User: Which surface of the target, a lachesin-like protein from Acropora, does this minibinder cover?
Target: MPFTLYCLLFGILVFFPETDGANLTWNEPPPTQIVQAALNTVDHFSSTQLHEGTNNANLSWQFDLHALRFTSLAIFFGTTIIAGVGSSGFGPQPGFENQYGIDWISNQNFIRLIIFRVTFEQNGTYTCLVTAGQRTGFVSFRFESIVQVDVVDPALNNIIISSDVNVTAPAELTLNCSADGIPKPTITWVRLPVNTVVTMPLNITGEKDTGSYRCTADNGVGKPLTKDVFVDVQCDSSYG
Starting binder: GRRLFLVILYDLDDDDDVYGTFFIPIDDDNFSIQYVFDFDDRDDGLDVDDLTAEVFERIDGEWVEITLEEFLEKLAQ

Co-folded model of the target and the binder:
């Protein structure tokens, strides 16, 4: 075995070169999970919700290069490149100019992806891939921060209410009401026709409590939903 | 199915500066070249003998380095 090869192998063993290799720190977005992807690389995972119909929604990344020299940045939607940053410019990729915008602040290592219109087609995984190298030589490293975007329809739907009910006074009665929506809707009850606010459970004392009760579901997005239920109160003939 | 390559071209004469970064998706028999920056700011007369490359393939969530020759063979398929 050549003496030169021996010296190389011995030098490797003595130094244990699993060192502080290329390191980038992702500062934004804050991760919900960190996964070791490969030697000296760490993938950041995070998630966020965007509402269908939102204009100019933002995703942002910020990082610290430490001793590395910036080479390039690419933003992927799934496996498709939608935007990038290089030595001679930045912006959305050709064909994506009407869908995405880019704000790049190079002295802060900060990039903002602007999604001009959020539709369900923007639901998916957005990856910020930073390529950076040592200050000399032709060696580069790849660092990824991955955001799962869940696009949701915030509009209220599927309002479900208790069936019409017969009850004998006196009684405590709980009516149920729910709706789907994001954020989770607030449920309020009123007694019709005067719209007197009531709370559950109802304290049923007599026939004056017979009538329609309206549930309103509201999450601050779009039009509230309402549904009515009839409560028919009977009194025992001996109840005075 | 879908294959993705990253090519980083370096300019040997410009203090190890990056000449260009290219992403090359191949979807079955179709491929395109995507790049992350504009070449219009490059000097005319760049000599290809002054370029060197790093090439990576995206495999199972990781970037795996391949040789330029391997990459060119895969494009010829």
């Amino acid at each position: 075995m050549p003496f030169t090869l021996y010296c190389l192998l011995f030098g490797i063993l003595v130094f244990f070169p699993e060192t502080d290799g290329a390191n980038l720190t992702w500062n934004e977005p804050p991760p919900t999970q960190i996964v070791q992807a490969a030697l000296n690389t760490v993938d950041h995972f995070s998630s966020t919700q965007l509402h269908e119909g939102t204009n100019n929604a933002n995703l942002s990344w910020q990082f610290d290069l430490h001793a590395l020299r910036f080479t390039s940045l690419a933003i992927f939607f799934g496996t498709t490149i939608i935007a990038g940053v290089g030595s001679s410019g930045f912006g959305p990729q050709p064909g994506f100019e009407n869908q995405y915008g880019i704000d790049w602040i190079s002295n802060q290592n900060f990039i903002r992806l602007i999604i001009f219109r959020v539709t369900f087609e923007q639901n998916g995984t957005y990856t910020c891939l930073v390529t950076a190298g040592q200050r000399t030589g032709f060696v580069s490293f790849r660092f990824e921060s991955i955001v799962q975007v869940d696009v949701v329809d915030p509009a209220l739907n599927n309002i479900i209410i208790s069936s019409d009910v017969n009850v004998t006074a006196p009684a405590e009665l709980t009516l149920n009401c729910s709706a789907d929506g994001i954020p989770k809707p607030t449920i309020t009850w009123v007694r019709l026709p005067v719209n007197t606010v009531v709370t559950m459970p109802l304290n049923i004392t007599g026939e004056k409590d017979t009538g329609s009760y309206r549930c309103t579901a509201d999450n601050g997005v779009g039009k509230p939903l309402t549904k009515d239920v009839f409560v028919d109160v009977q009194c025992d003939s001996s109840y005075g | 199915g879908r294959r993705l390559f990253l090519v980083i071209l370096y300019d040997l004469d410009d203090d190890d500066d990056v000449y260009g970064t290219f992403f090359i998706p191949i979807d079955d028999d179709n491929f395109s070249i995507q790049y992350v920056f504009d070449f219009d700011d490059r000097d005319d007369g760049l000599d290809v003998d002054d370029l060197t490359a790093e090439v990576f393939e995206r495999i199972d969530g990781e970037w795996v380095e391949i040789t330029l020759e391997e990459f060119l063979e895969k494009l010829a398929q």

Reply: It covers a face of beta strands and their adjoining loops. All structures and binding effects here come from computation, not experiment. Each variant edits the incumbent, the best binder so far.

User: Binder Phe23 rests against target Ala74, Phe76, Ile81 and Leu129. What does Phe23Gln do?

Reply: It is predicted to impair binding greatly, and no reliable pose emerges. A polar amide probably suits this hydrophobic patch poorly. The starting design remains the incumbent.

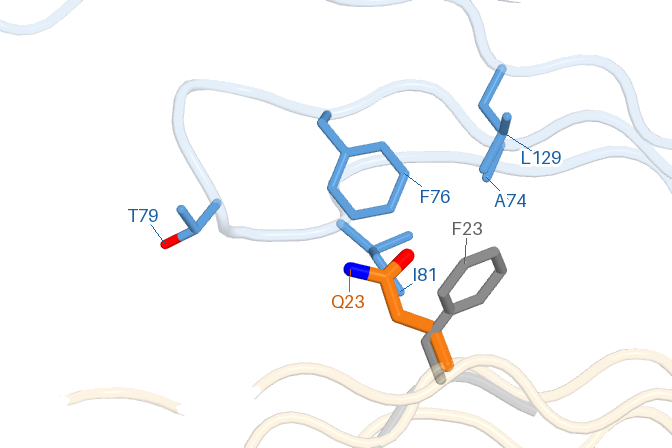
Phe23Gln is overlaid on the earlier pose near target Phe76 and Ile81, with the old side chain gray, the new orange and target residues blue. In every panel, a dashed line is a polar contact in that particular model; some don't hold up in repeat predictions, and the text doesn't count them.

User: And Leu6Glu, where the binder's first strand lies against target Arg142?

Reply: Predicted binding is stronger, making this the incumbent. Glu6 forms a salt bridge with target Arg142 and a hydrogen bond with Thr131, likely satisfying polar groups that leucine cannot. Binder Asp16 also gains a salt bridge to target Arg69.

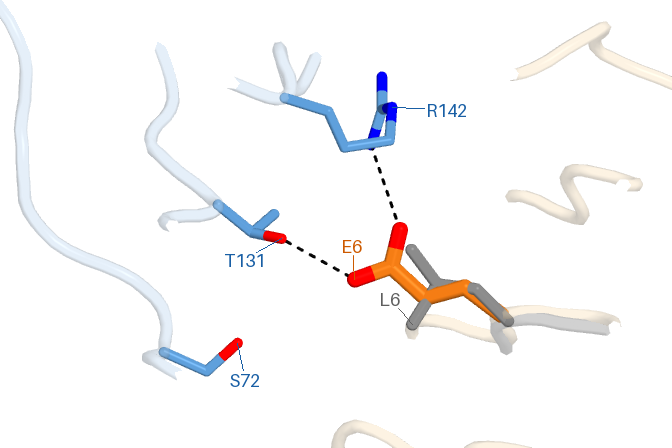
Leu6Glu is shown with target Thr131 and Arg142.

User: What about the loop edits Asp17Leu and Asp40Glu? The aspartates graze target Arg69 and Ser88, respectively.

Reply: The variant comes out far behind in the prediction and is dropped. Leu17 has no lasting contact, and Glu40 only brushes target Ser87 and Ser88. Binder Phe39 and Glu54 lose contacts, but neither edit can be singled out.

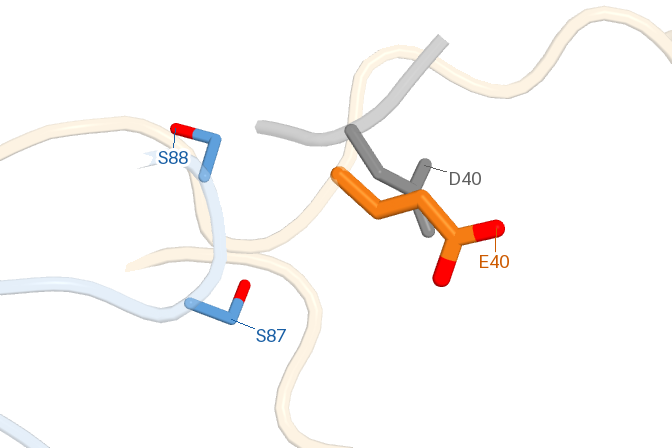
Asp40Glu is shown with target Ser87 and Ser88.

User: Binder Tyr10, in the first strand, leans on target Phe138. How does Tyr10Asp fare?

Reply: It is expected to be a much weaker binder, with no dependable pose, and is discarded. A short, charged side chain probably cannot replace the tyrosine's aromatic packing.

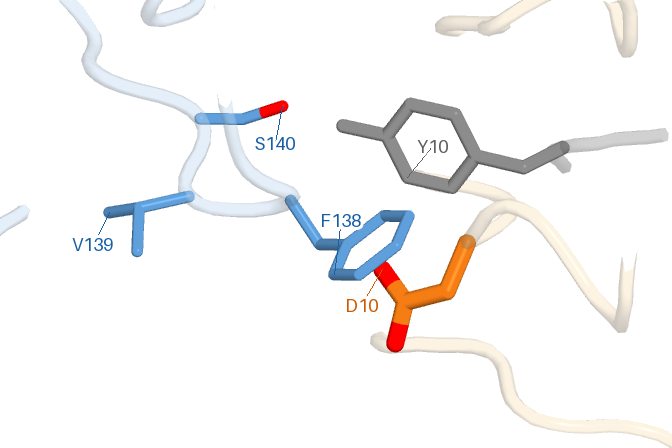
Tyr10Asp is shown with target Phe138, Val139 and Ser140.

User: And Asp38Val with Phe39Met? In this binder loop, Asp38 skims target Ser88, and Phe39 makes a backbone hydrogen bond to it.

Reply: Predicted binding is about the same, so the incumbent stays. Val38 meets target Gly86, while Met39 only grazes Ser87 and Ser88. Binder Asp16 trades its salt bridge for contact with target Phe138. Gains and losses may cancel.

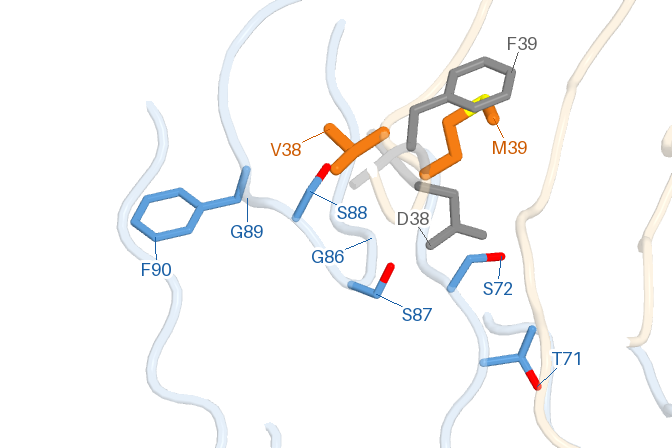
Asp38Val and Phe39Met are shown with target Gly86, Ser87 and Ser88.

User: What of Arg2Gln, Leu12His and Phe39Leu, all in loops? Arg2 hydrogen-bonds to target Thr79, Leu12 touches Phe138, and Phe39 has that Ser88 bond.

Reply: The set is computed to be unfavorable and is not kept. Gln2 and His12 retain their partners, but Leu39 loses its bond. Binder Asp16's salt bridge and some Glu54 contacts also vanish, so the cost may be spread out.

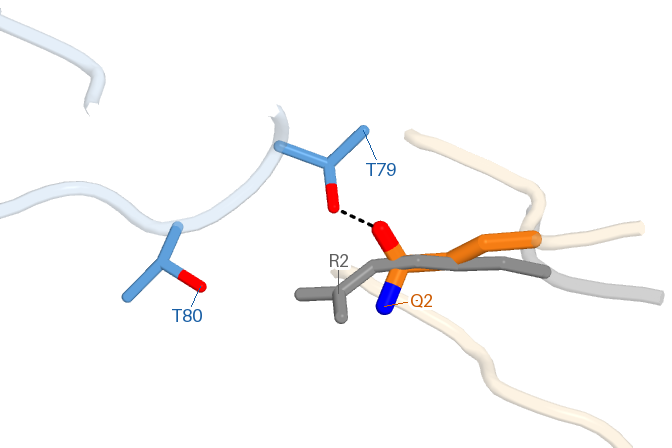
Arg2Gln is shown with target Thr79 and Thr80.

User: Binder Glu6 pairs with target Thr131 and Arg142. What happens with Glu6Pro?

Reply: Predicted binding is far weaker, with no trustworthy pose, so Glu6 stays. Proline removes the charge and, lacking a backbone NH, probably disrupts the strand too.

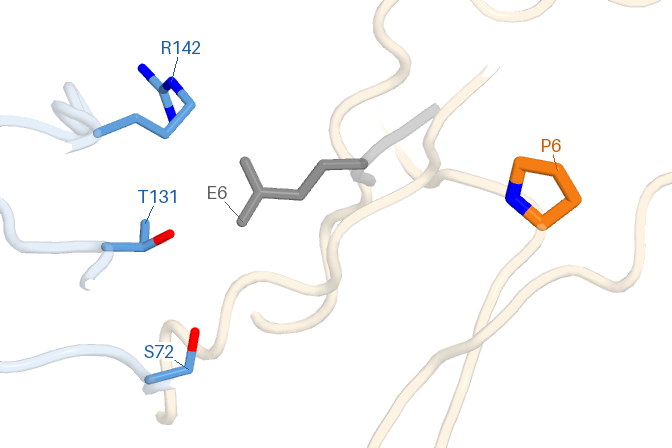
Glu6Pro is overlaid on the earlier pose near target Thr131 and Arg142.

User: How about Phe23Ile, Phe39Asp, Thr52Val and Arg58Lys? Phe23 covers the hydrophobic patch and Phe39 bonds to target Ser88. In the fourth strand, Thr52 has no stable partner and Arg58 pairs with target Glu144.

Reply: This comes out ahead in the prediction, and all four carry forward. Ile23 touches target Phe76 and Ile81, Val52 reaches Phe138, and Lys58 keeps the salt bridge. Asp39 has no steady partner, and binder Asp16 loses its salt bridge. Nonpolar packing by Val52 may help, though no edit is isolated.

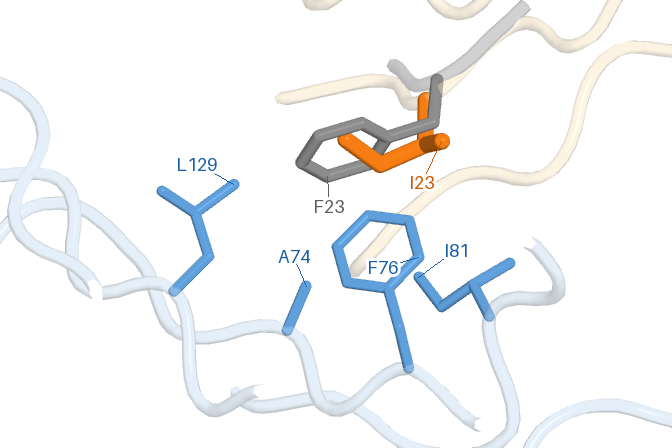
Phe23Ile is shown with target Ala74, Phe76, Ile81 and Leu129.

User: And Arg2Tyr, Leu4Phe, Asp38Gln and Gly61Arg? Arg2 bonds to target Thr79 and Thr80, Leu4 contacts Phe76 and Thr79, Asp38 skims Ser88, and Gly61 skims Glu144.

Reply: Together they are predicted to impair binding severely and are rejected. Tyr2 touches target Thr79 without hydrogen bonds, Phe4 keeps its partners, Gln38 makes a backbone bond to Ser88, and Arg61 brushes the region around Thr41. The missing bonds at position 2, along with lost contacts from binder Glu54, may contribute.

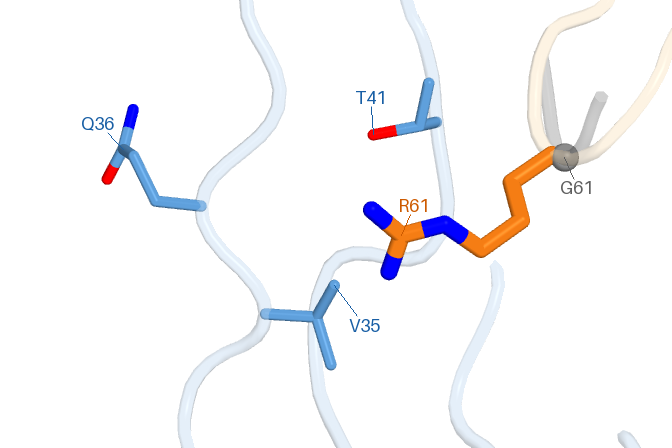
Gly61Arg is shown near target Val35, Gln36 and Thr41, with the old binder overlaid on the new pose.

User: What about Leu4Phe, Ile8Lys, Tyr10Met and Asp16Ala? Leu4 touches target Phe76 and Thr79, Ile8 touches Thr131, and Tyr10 and Asp16 touch Phe138. Asp16 also bonds to target Gly137's backbone.

Reply: The variant is expected to be a far weaker binder and is set aside. No reliable pose is found. Altering three first-strand contacts and a loop hydrogen bond together may be too disruptive.

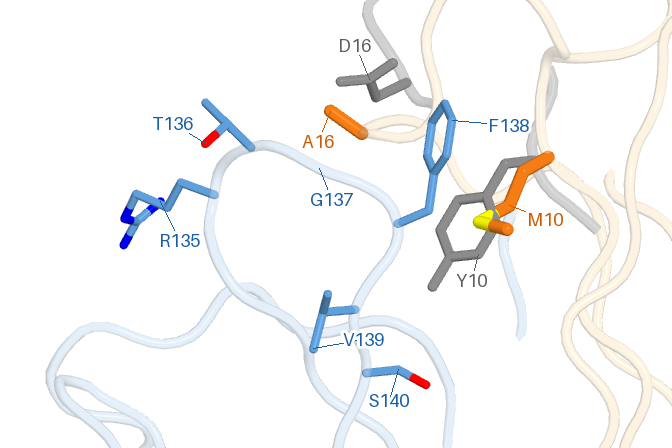
Asp16Ala and Tyr10Met are overlaid on the earlier pose near target Gly137 and Phe138.

User: Binder Asp15 sits in a loop without a regular target partner. What does Asp15Pro do?

Reply: Predicted binding is essentially unchanged, and the incumbent stands. Pro15 settles against target Gly137 and Phe138, the pose shifts, and binder Asp16 regains its salt bridge. These added contacts bring no clear benefit.

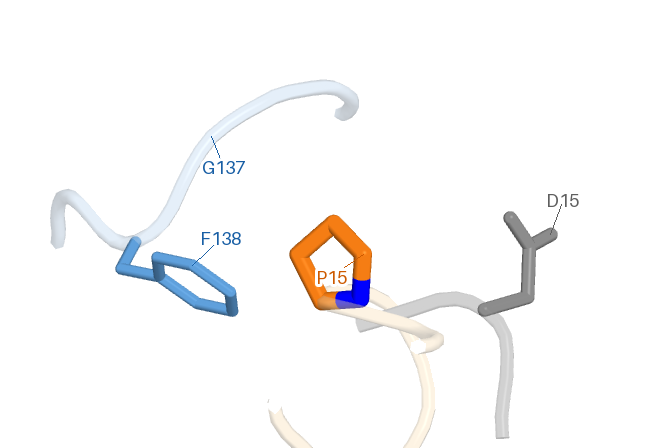
Asp15Pro is shown near target Gly137 and Phe138, with the old binder overlaid on the new pose.

User: And Asp27Lys, in the binder's second strand, also without a steady target contact?

Reply: It is computed to be highly unfavorable, so Asp27 stays. Lys27 has no steady contact either, leaving the result unexplained by the interface. The charge reversal might disturb the binder itself.

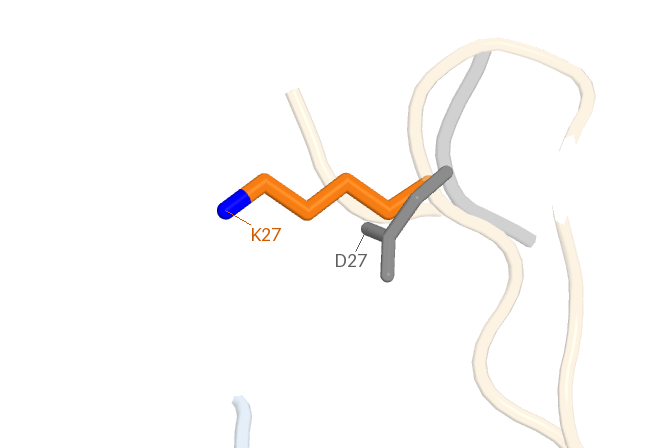
Asp27Lys is shown with no target residue close enough to draw.

User: How do Thr21Val, Tyr35Arg and Phe37Gln fare? Thr21 touches target Ser72, Tyr35 makes a backbone bond to Gln93, and Phe37 lies on Gly86.

Reply: They are predicted to improve binding and give a new incumbent. Val21 and Arg35 preserve those contacts, while Gln37 lies against target Gly89. Glutamine may suit the exposed backbone of this glycine- and serine-rich loop, but the credit cannot be divided.

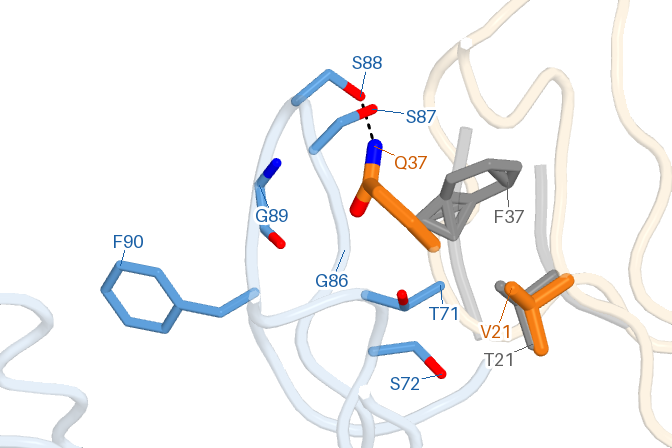
Phe37Gln and Thr21Val are shown with target Ser72, Gly86 and Gly89.

User: What of Arg2His, Tyr10Met, Val52Ile and Glu54Gln? Arg2 bonds to target Thr79 and Thr80, and Tyr10 and Val52 touch Phe138. Glu54 touches target Val139 and bonds to Ser140.

Reply: Predicted binding is much weaker, and none is kept. His2 holds only target Thr79. Met10 still meets Phe138, but Ile52 and binder Leu12 lose it. Gln54 bonds to target Phe138's backbone instead of Ser140. A looser grip on this stretch is a plausible cause.

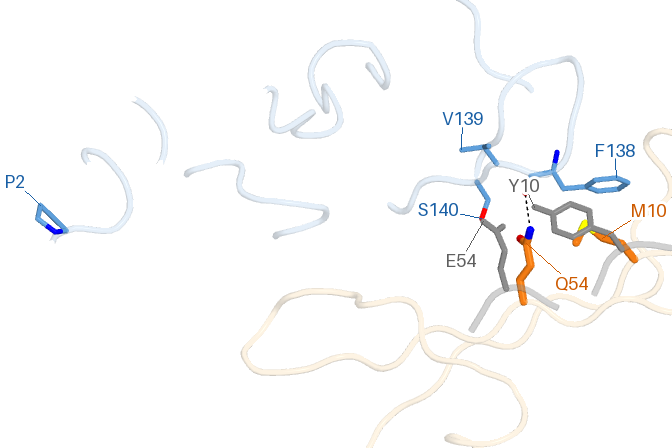
Glu54Gln and Tyr10Met are shown with target Phe138, Val139 and Ser140.

User: And Asp15Pro with Val48Phe, two loop positions lacking steady target contacts?

Reply: The pair comes out ahead in the prediction and becomes the incumbent. Pro15 again meets target Gly137 and Phe138, while Phe48 has no stable target partner. Binder Ile8 and Glu54 gain contacts as Leu12 loses one. Proline alone was neutral on an earlier incumbent, so Phe48 or the intervening edits may matter indirectly.

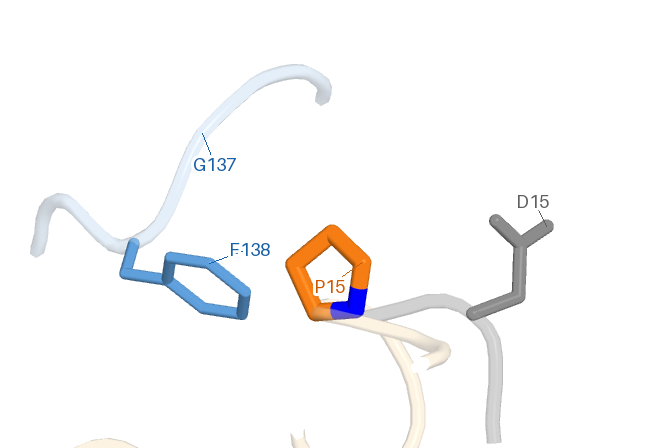
Asp15Pro is shown beside target Gly137 and Phe138, with the old binder overlaid on the new pose.

User: Binder Asp38 now touches target Gly86 and hydrogen-bonds to Ser87 and Ser88. What about Asp38Asn?

Reply: It comes out about level in the prediction, so Asp38 remains. Asn38 keeps just a bond to target Ser87, suggesting that the charge and fuller network are dispensable.

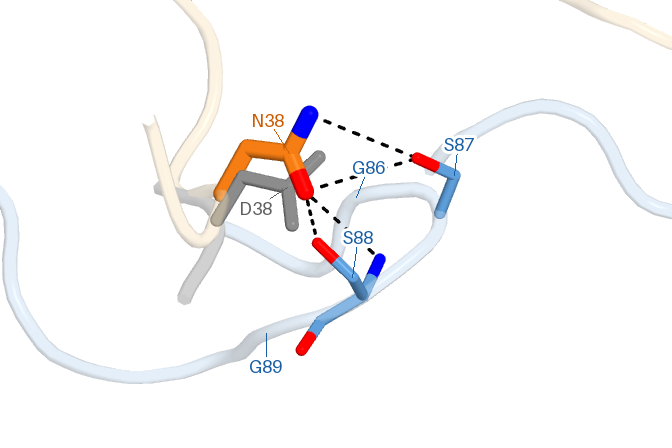
Asp38Asn is shown with target Gly86, Ser87 and Ser88.

User: Which design is best overall?

Reply: The incumbent completed by Asp15Pro and Val48Phe is expected to be a far stronger binder than the start, and its modelled interface is confident.
Final binder: GRRLFEVILYDLDDPDDVYGVFIIPIDDDNFSIQRVQDDDDRDDGLDFDDLVAEVFEKIDGEWVEITLEEFLEKLAQ

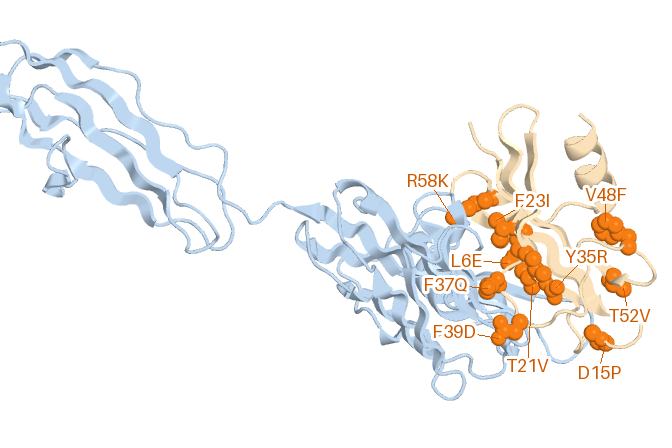
The final complex shows the target in pale blue and the binder in pale orange, with side chains that differ from the start as orange spheres.

User: What does this target want from a binder?

Reply: The predictions favor a hydrophobic side chain at binder position 23 against target Phe76 and Ile81, tyrosine at 10 against Phe138, and glutamate at 6 beside Thr131 and Arg142. These have the clearest support, from single edits.

With less certainty, they favor nonpolar Pro15 and Val52 around target Phe138, hydrogen bonds from Arg2 to target Thr79 and Thr80 and from Glu54 to target Ser140, a positive residue at 58 facing target Glu144, and polar Gln37 along the glycine-rich loop. Binder position 38 appears tolerant.

They disfavor glutamine at binder position 23, aspartate at 10, proline at 6, and lysine at 27, even though that position makes no steady contact with the target.